# Reshaping a nanobody against a Brochothrix antiterminator

The starting design is a nanobody whose three binding loops, CDR1 to CDR3, rest against helices of a transcriptional antiterminator from Brochothrix. No binder here has been made or tested; structures and binding effects alike are predictions.

Target sequence: MILPIDAQMIIDESEDRERTAEVVAHTLALMSVQAIVPTEIQVVVLTNHLNEMVKRARLSEKMMTIDPSMFSDVSSESLALATEVVQMIGNLPEDELYLLSIHFETAKYN

Starting nanobody: EVQLVESGGGLVQPGGSLRLSCAASGFPIILLNMSWVRQAPGKGLEWIGRISYYGSITYNPSLKSLVTISRDNSKNTLYLQMNSLRAEDTATYYCATEYNNSPDFLDANYWGQGTTVTVSS

The predicted pose of the binder on its target:
């Protein structure tokens, strides 16, 4: 419900403040539906990653290539969550989902 | 709470090589931006290089030919390979991590305790 101070600061200082806030709120809601409860540091790190994804989408920038085989142990639930967030943001290559999914997978084991 | 523990320091002769390790716990390093930083006796902090969470590596230009940064995400460990060591490379070497993206400033949130490298004949 209430964001950690450091996560709120990332949003407040974002070049894409309103969009990042929207994406962060939606992502946390999706996690809550799946009973995934992130720690405060997990929320802060996730918020930074989401802010950078929003920026990459706006600027049409690409990340370095991701090797999907490194993510074979990530659960289908975490991959599906990440896919939904990538699609919500838009204008991102699908391979953005892989690193994002680690945030959800890590938080599942809290 | 992220904890970082450096290891691999010690005494090495000039021209030698050494690999330092930074073992992380409490958070997967694949999601973190991480840096190597050193401090020679009586001097300020010197940034060595950084690996971003998405795998991009940047080096201090003055050290680029001497060092290689790598990580092994399955071991949650960051590495610094140093070659052709000189007496001026004597320092305490730290790994550090940040979770906000401030690429022009080293604003690390967590630091290791450091490992000491002594280059002496």
């Amino acid at each position: 419900m209430i964001l950690p101070i450091d996560a709120q600061m990332i949003i407040d200082e974002s070049e894409d403040r309103e969009r990042t806030a929207e994406v962060v709120a939606h992502t946390l809601a999706l996690m809550s539906v799946q009973a995934i409860v992130p720690t405060e540091i997990q929320v802060v790190v996730l918020t930074n990653h989401l802010n950078e994804m929003v920026k990459r989408a706006r600027l049409s920038e690409k990340m370095m290539t991701i090797d999907p085989s490194m993510f074979s142990d990530v659960s289908s639930e975490s991959l599906a969550l990440a896919t939904e967030v990538v699609q919500m943001i838009g204008n991102l290559p699908e391979d953005e989902l892989y690193l994002l999914s680690i945030h959800f997978e890590t938080a599942k084991y809290n | 709470e992220v904890q970082l523990v450096e290891s691999g320091g010690g005494l090495v002769q000039p021209g030698g090589s050494l690999r330092l390790s930074c073992a992380a716990s409490g958070f997967p390093i694949i999601l973190l931006n991480m840096s190597w930083v050193r401090q020679a006796p009586g001097k300020g902090l010197e940034w060595i290089g950084r690996i971003s969470y998405y795998g991009s590596i940047t080096y201090n230009p003055s050290l680029k030919s001497l060092v290689t940064i790598s990580r092994d995400n399955s071991k949650n460990t960051l590495y610094l390979q140093m070659n052709s060591l000189r007496a001026e490379d004597t320092a305490t070497y730290y790994c550090a991590t940040e979770y906000n993206n401030s690429p022009d400033f080293l604003d690390a949130n967590y630091w290791g305790q450091g490992t000491t490298v002594t280059v002496s004949s």

Numbering is sequential along each chain, not by an antibody scheme. In CDR1, Phe27 lies against target Ile41, Gln42 and Val45, Pro28 against target Thr106, Ile30 against target Phe71 and Leu99, and Leu31 against target Ile102 and His103. In CDR2, Tyr53 meets target His49 and hydrogen-bonds to target Glu52 and Arg56. In CDR3, Tyr99 covers target Ile41, Val44 and Val45, Asn101 bonds to target Glu52, and Tyr110 touches target Ile41.

Each variant changes the template, meaning the best nanobody so far.

## Tyrosine 53 to arginine, glutamate 98 to asparagine

Versus the starting design, the Arg53/Asn98 variant is probably the stronger binder. Arg53 replaces tyrosine's hydrogen bond to target Glu52 with a salt bridge and also bonds to target Asn48. Neighbouring Tyr54 takes over the bonds to target Glu52 and Arg56. Position 98 makes no lasting contact either way, so charge pairing is the likelier explanation, though it is not isolated. Both changes enter the template.

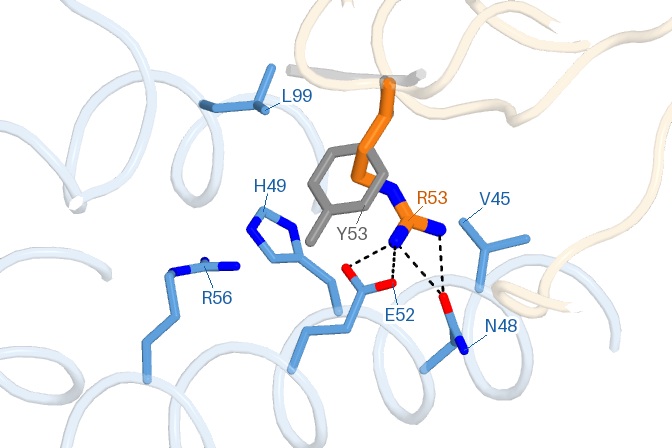
Tyrosine 53 (gray) to arginine (orange), with target Asn48, His49, Glu52 and Arg56 in blue. Only one of the repeated predictions is pictured each time, with dashes for its possible hydrogen bonds; the text follows the consensus of the predictions, so the two can differ.

## Leucine 32 to glutamine, tyrosine 110 to arginine

The Gln32/Arg110 variant's predicted grip is far looser than before, with no reliable placement on the target. Leu32 and Tyr110 cover target Val45 and Ile41 in the template, and polar replacements plausibly suit those greasy side chains poorly. The template stands.

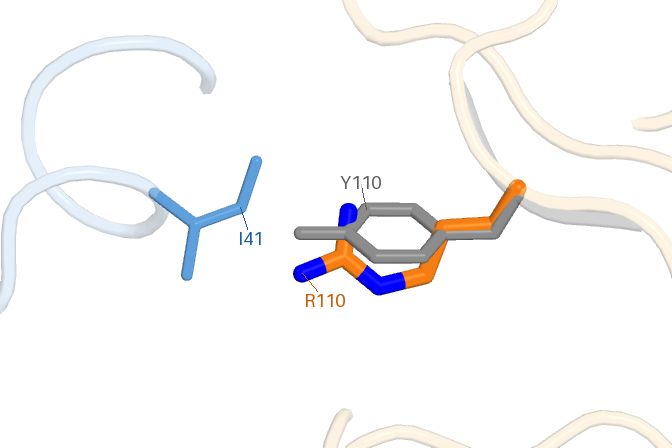
Tyrosine 110 to arginine, overlaid on the template's pose beside target Ile41.

## Phenylalanine 27 to tyrosine, leucine 32 to valine

Together, Tyr27 and Val32 are expected to weaken binding greatly. Both still reach target Val45, but the ring leaves target Ile41 and Gln42, and Arg53 loses target Asn48 and His49. An added hydroxyl and a shorter branch may be enough to shift the wider fit. Neither is kept.

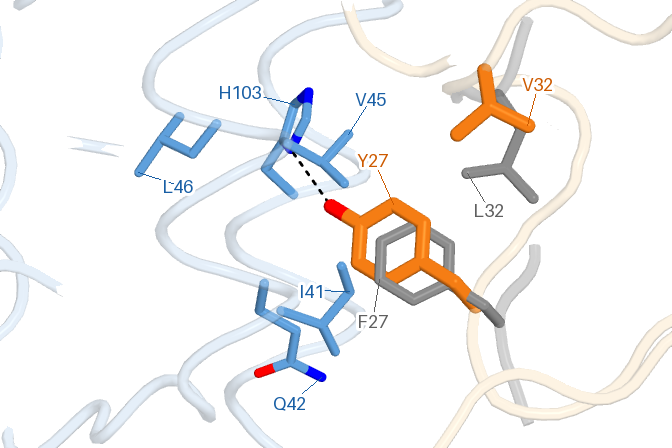
Phenylalanine 27 to tyrosine and leucine 32 to valine, near target Ile41, Gln42 and Val45.

## Proline 28 to glutamate, asparagine 100 to leucine

Against the template, the Glu28/Leu100 variant is probably much the weaker binder, and it is dropped. Originally, Pro28 rests on target Thr106 and Asn100 grazes target Asn48. The variant has no dependable pose, so contacts cannot explain the loss.

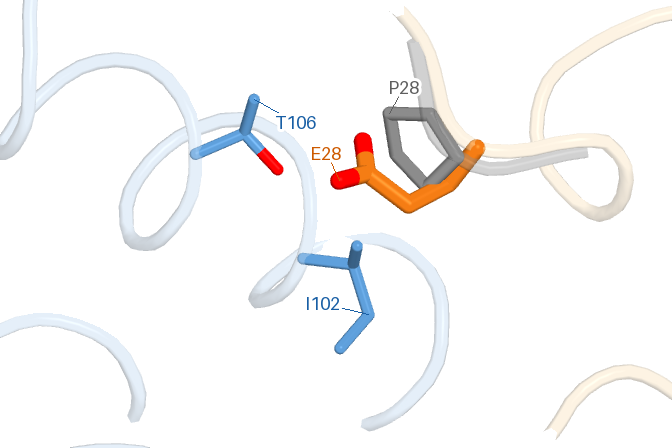
Proline 28 to glutamate, overlaid on the template's pose near target Ile102 and Thr106.

## Phenylalanine 27 to tryptophan, tyrosine 99 to histidine

The Trp27/His99 variant's modelled hold is far looser, and its position is uncertain. Both original rings cover the patch around target Ile41 and Val45. Tryptophan may crowd it, while the smaller, more polar histidine may cover too little. The template keeps its rings.

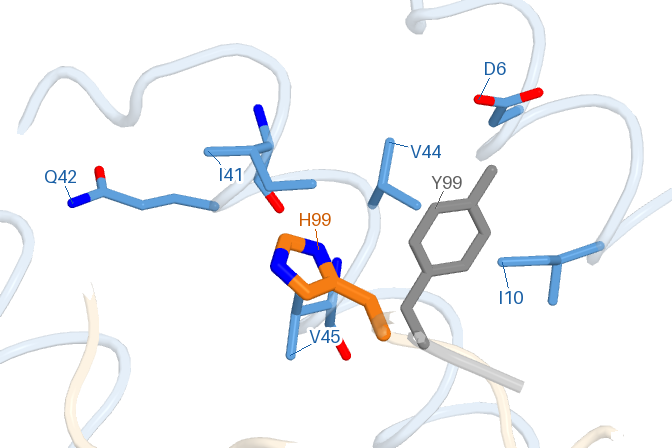
Tyrosine 99 to histidine, overlaid on the template's pose near target Ile41, Val44 and Val45.

## Asparagine 33 to tyrosine, leucine 106 to aspartate

The prediction is that Tyr33 with Asp106 strengthens binding. Where Asn33 only brushes target Asn48, the longer tyrosine hydrogen-bonds to target Glu52, although Tyr99 loses a backbone bond to target Asn48. Binder position 106 has no stable contact before or after. The new bond may explain the gain, but the changes are not separated. Both carry forward.

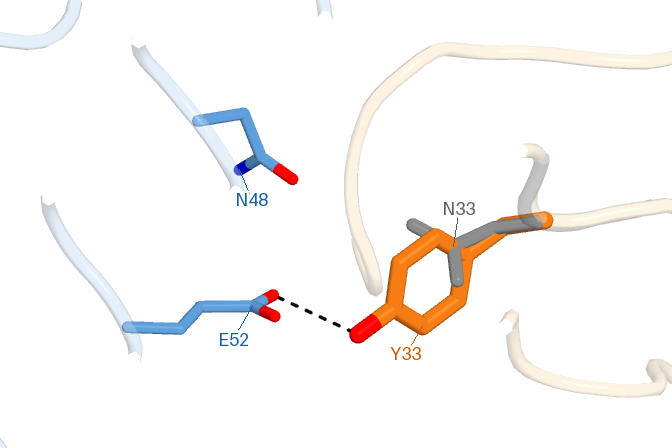
Asparagine 33 to tyrosine, near target Asn48 and Glu52.

## Proline 28 to serine, leucine 31 to tryptophan

Compared with the template, the Ser28/Trp31 variant is predicted to bind far more weakly, and no convincing pose emerges. Leu31 sits among target Leu99, Ile102 and His103, where tryptophan may not fit. Serine may also slacken the loop beside target Thr106. Both are discarded.

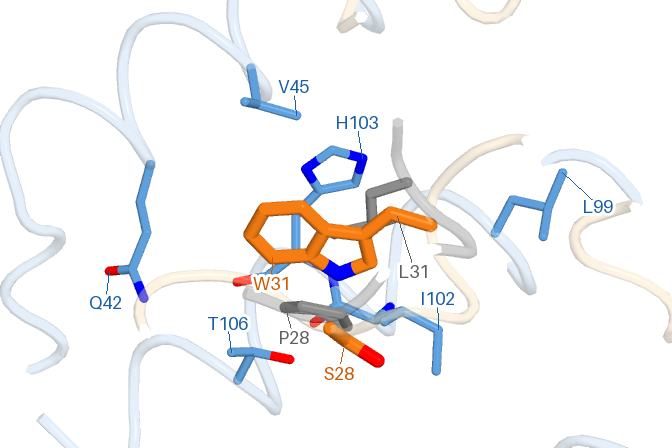
Leucine 31 to tryptophan and proline 28 to serine, near target Ile102, His103 and Thr106.

## Leucine 31 to aspartate, tyrosine 33 to arginine

The Asp31/Arg33 variant's computed grip is much looser, again without a trustworthy pose. Aspartate would bring a charge against target Leu99 and Ile102, which is probably costly, while arginine removes the hydroxyl that bonds to target Glu52. The template is unchanged.

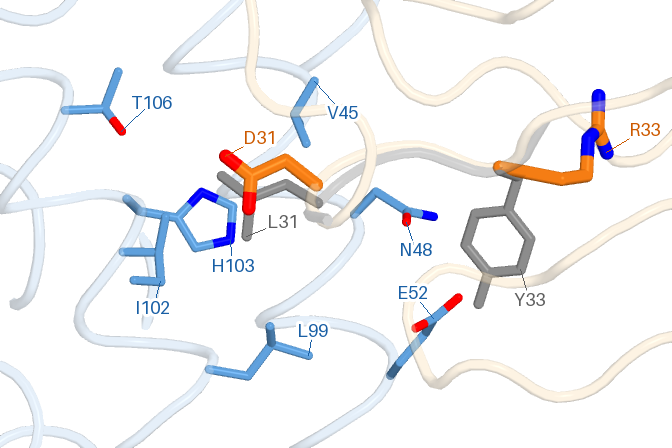
Leucine 31 to aspartate and tyrosine 33 to arginine, overlaid on the template's pose near target Glu52, Leu99 and Ile102.

## Tyrosine 33 to arginine, asparagine 100 to threonine

Arg33 with Thr100 is expected to leave binding about unchanged. Despite its positive charge, Arg33 loses tyrosine's contact with target Glu52. Thr100 improves on asparagine's glancing touch, meeting target Ile10 and bonding through its backbone to target Asn48. Loss and gain may cancel, and the template stays.

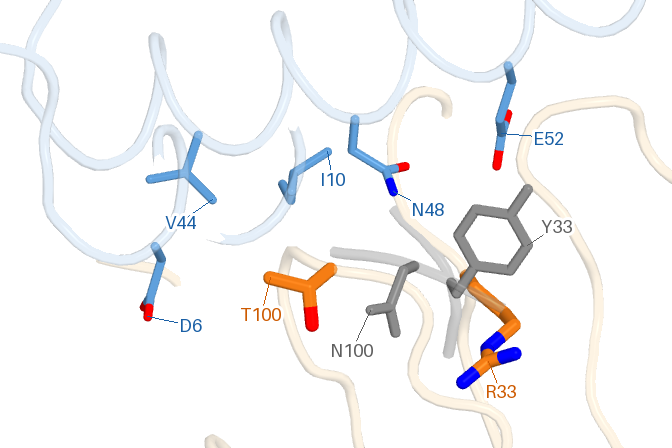
Asparagine 100 to threonine and tyrosine 33 to arginine, near target Ile10, Asn48 and Glu52.

## Proline 28 to glutamine

Versus the template, the Gln28 variant is probably about as good a binder. Glutamine lies against target Thr106 as proline does, suggesting that this contact does not require a ring. Proline remains in the template.

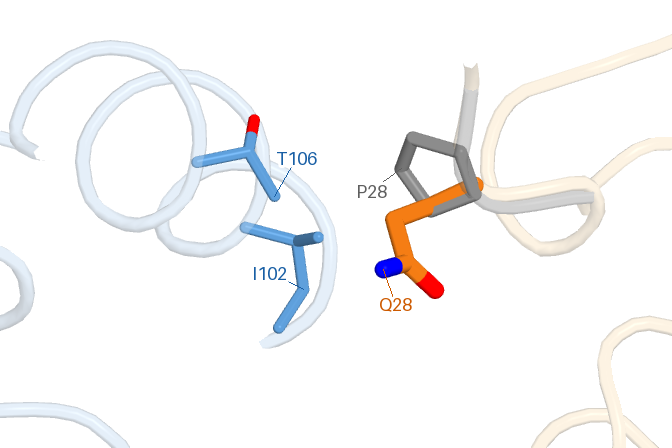
Proline 28 to glutamine, near target Ile102 and Thr106.

## Asparagine 101 to glycine

The Gly101 variant's predicted grip is tighter than before. Asn101 has no persistent contact in this template, and glycine merely skims target Asn48. However, Asn100 now meets target Ile10 and forms a backbone bond to target Asn48, while Tyr110 leaves target Ile41. Glycine's flexibility probably lets CDR3 settle differently. This variant becomes the template.

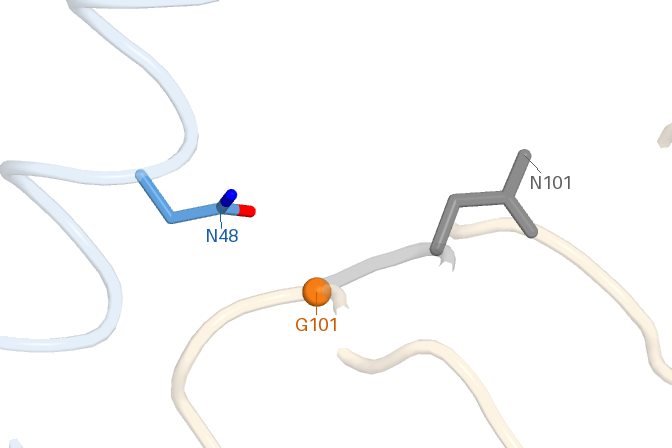
Asparagine 101 to glycine, beside target Asn48.

## Phenylalanine 27 to tyrosine, tyrosine 54 to asparagine

The expectation is that Tyr27 with Asn54 weakens binding. This time Tyr27 preserves phenylalanine's contacts. Asn54 loses tyrosine's bonds to target Glu52 and Arg56 and only grazes target Met63, Met64 and Leu99, making it the likelier cause. Neither change is adopted.

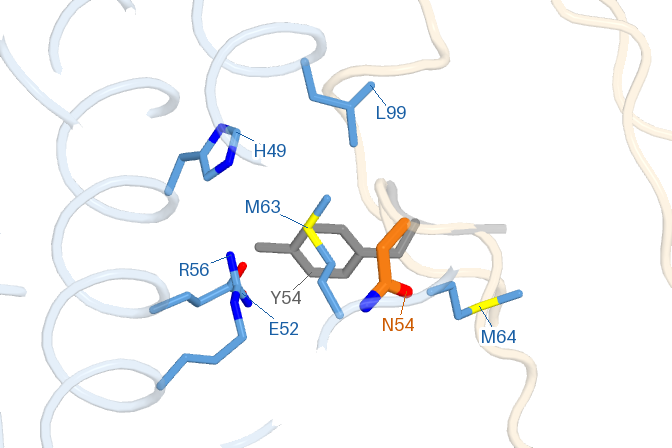
Tyrosine 54 to asparagine, near target Glu52, Arg56, Met63 and Leu99.

## Arginine 53 to asparagine, asparagine 100 to leucine

Beside the template, the Asn53/Leu100 variant is probably a far weaker binder. Asn53 offers target Glu52 a hydrogen bond in place of a salt bridge, and Tyr54 loses its bond to that residue. Leu100 still touches target Ile10, but neither changed position now bonds to target Asn48. The polar network appears to suffer, and the template is retained.

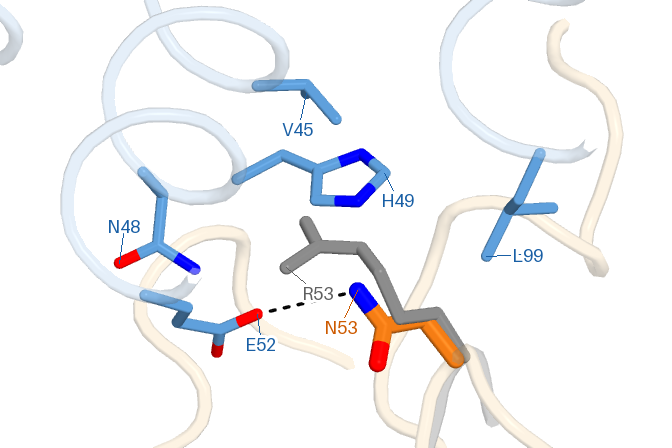
Arginine 53 to asparagine, near target Asn48, His49 and Glu52.

## Phenylalanine 27 to asparagine, tyrosine 33 to arginine

The Asn27/Arg33 variant's modelled hold is far looser, with no credible placement. Arg33 gives up tyrosine's bond to target Glu52 but is tolerated alongside Thr100. Suspicion therefore falls more on small, polar Asn27, a poor substitute for a ring against target Ile41 and Val45. Both are set aside.

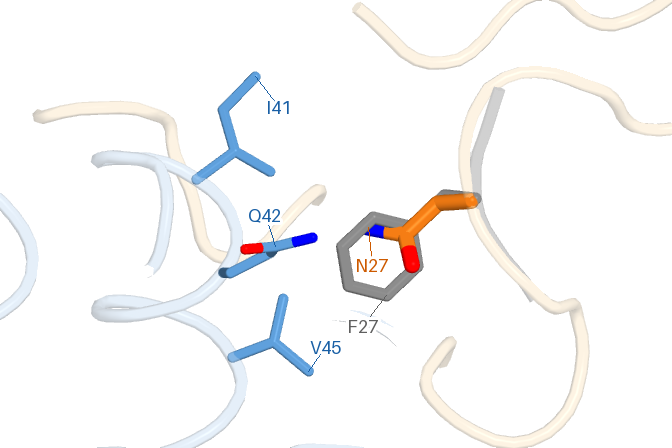
Phenylalanine 27 to asparagine, overlaid on the template's pose near target Ile41, Gln42 and Val45.

## Arginine 53 to lysine, glycine 101 to asparagine

Lys53 with Asn101 is predicted to weaken binding. Lysine keeps the salt bridge to target Glu52 but lacks arginine's contacts with target Asn48 and His49. Asn100 also loses target Ile10 and Asn48. Undoing the glycine change could explain the decline by itself, so lysine's share is unclear. The template holds.

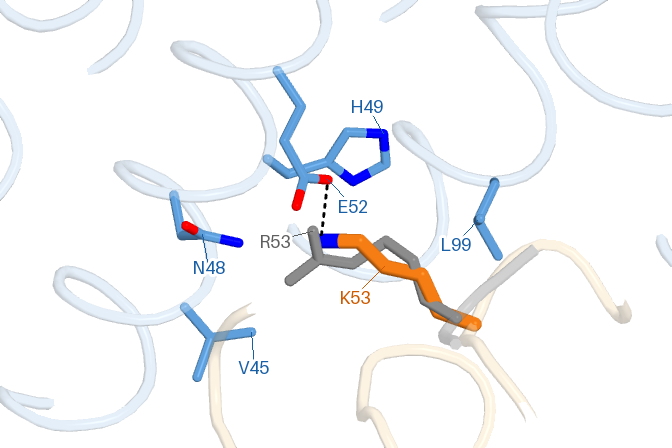
Arginine 53 to lysine, near target Asn48, His49 and Glu52.

## Leucine 31 to isoleucine, tyrosine 33 to glutamate

Relative to the template, the Ile31/Glu33 variant is expected to bind far more weakly. Glu33 replaces a hydrogen bond to target Glu52 with a nearby like charge, which probably repels it. Ile31 trades target Leu99 for Val45, and both Arg53 and Asn100 lose their bonds to target Asn48. Neither change survives.

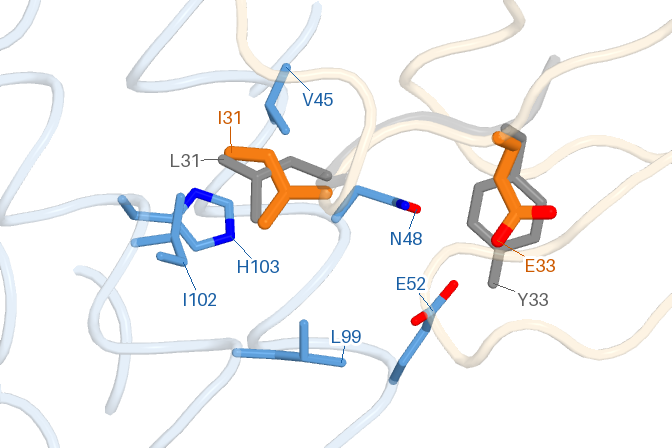
Leucine 31 to isoleucine and tyrosine 33 to glutamate, near target Val45, Glu52 and Leu99.

## Tyrosine 54 to asparagine

The Asn54 variant's computed grip is far looser than before, so tyrosine stays. Tyr54 bonds to target Glu52 and Arg56 and lies against target Met63 and Leu99, whereas the shorter asparagine rests only on target Met64. This isolates the value of Tyr54. The loss is milder when Tyr27 accompanies it, for reasons the contacts leave unclear.

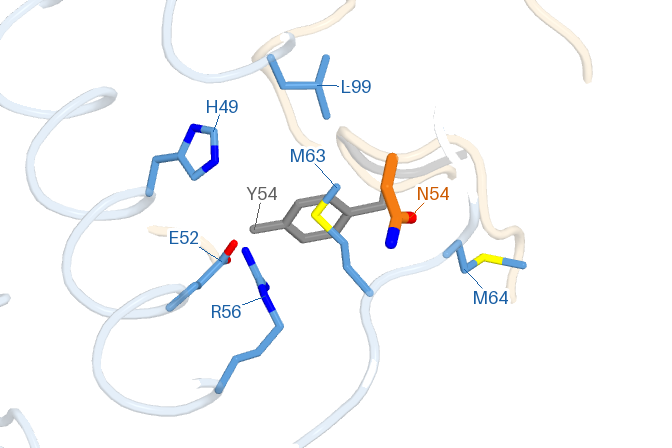
Tyrosine 54 to asparagine, near target Glu52, Arg56, Met63 and Met64.

## The resulting design and what the target favors

The best design carries asparagine 33 to tyrosine, tyrosine 53 to arginine, glutamate 98 to asparagine, asparagine 101 to glycine and leucine 106 to aspartate. It is predicted to bind far better than the start, with a confidently modelled interface.

Final nanobody: EVQLVESGGGLVQPGGSLRLSCAASGFPIILLYMSWVRQAPGKGLEWIGRISRYGSITYNPSLKSLVTISRDNSKNTLYLQMNSLRAEDTATYYCATNYNGSPDFDDANYWGQGTTVTVSS

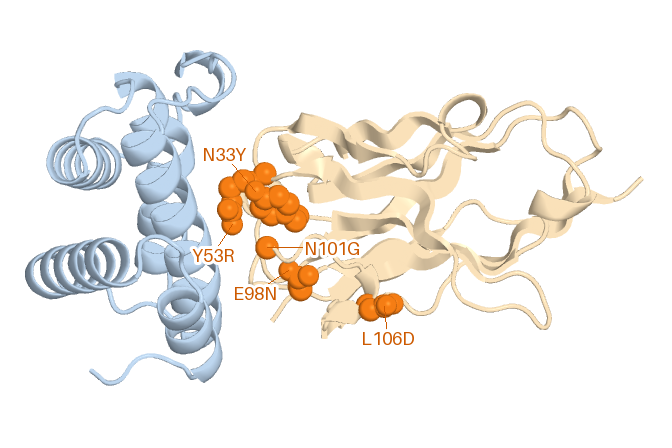
The final complex, with the target pale blue, the binder pale orange and changed side chains as orange spheres.

The predictions favor hydrophobic cover on two patches. Binder Phe27, Leu32 and Tyr99 cover the surface around target Ile41 and Val45, while binder Ile30 and Leu31 cover the region of target Phe71, Leu99 and Ile102. Variants that put markedly more polar or bulkier residues at 27, 31, 32 or 99 fare badly, although all involve paired changes.

Around target Glu52, the predictions favor long hydrogen-bond donors: arginine at binder position 53, supported by tyrosines at 33 and 54. Glycine at 101 appears to help Asn100 reach target Ile10 and Asn48, and position 28 accepts proline or glutamine. The choices to avoid are short side chains at 53 or 54, a negative charge facing target Glu52, and charges on the hydrophobic patches.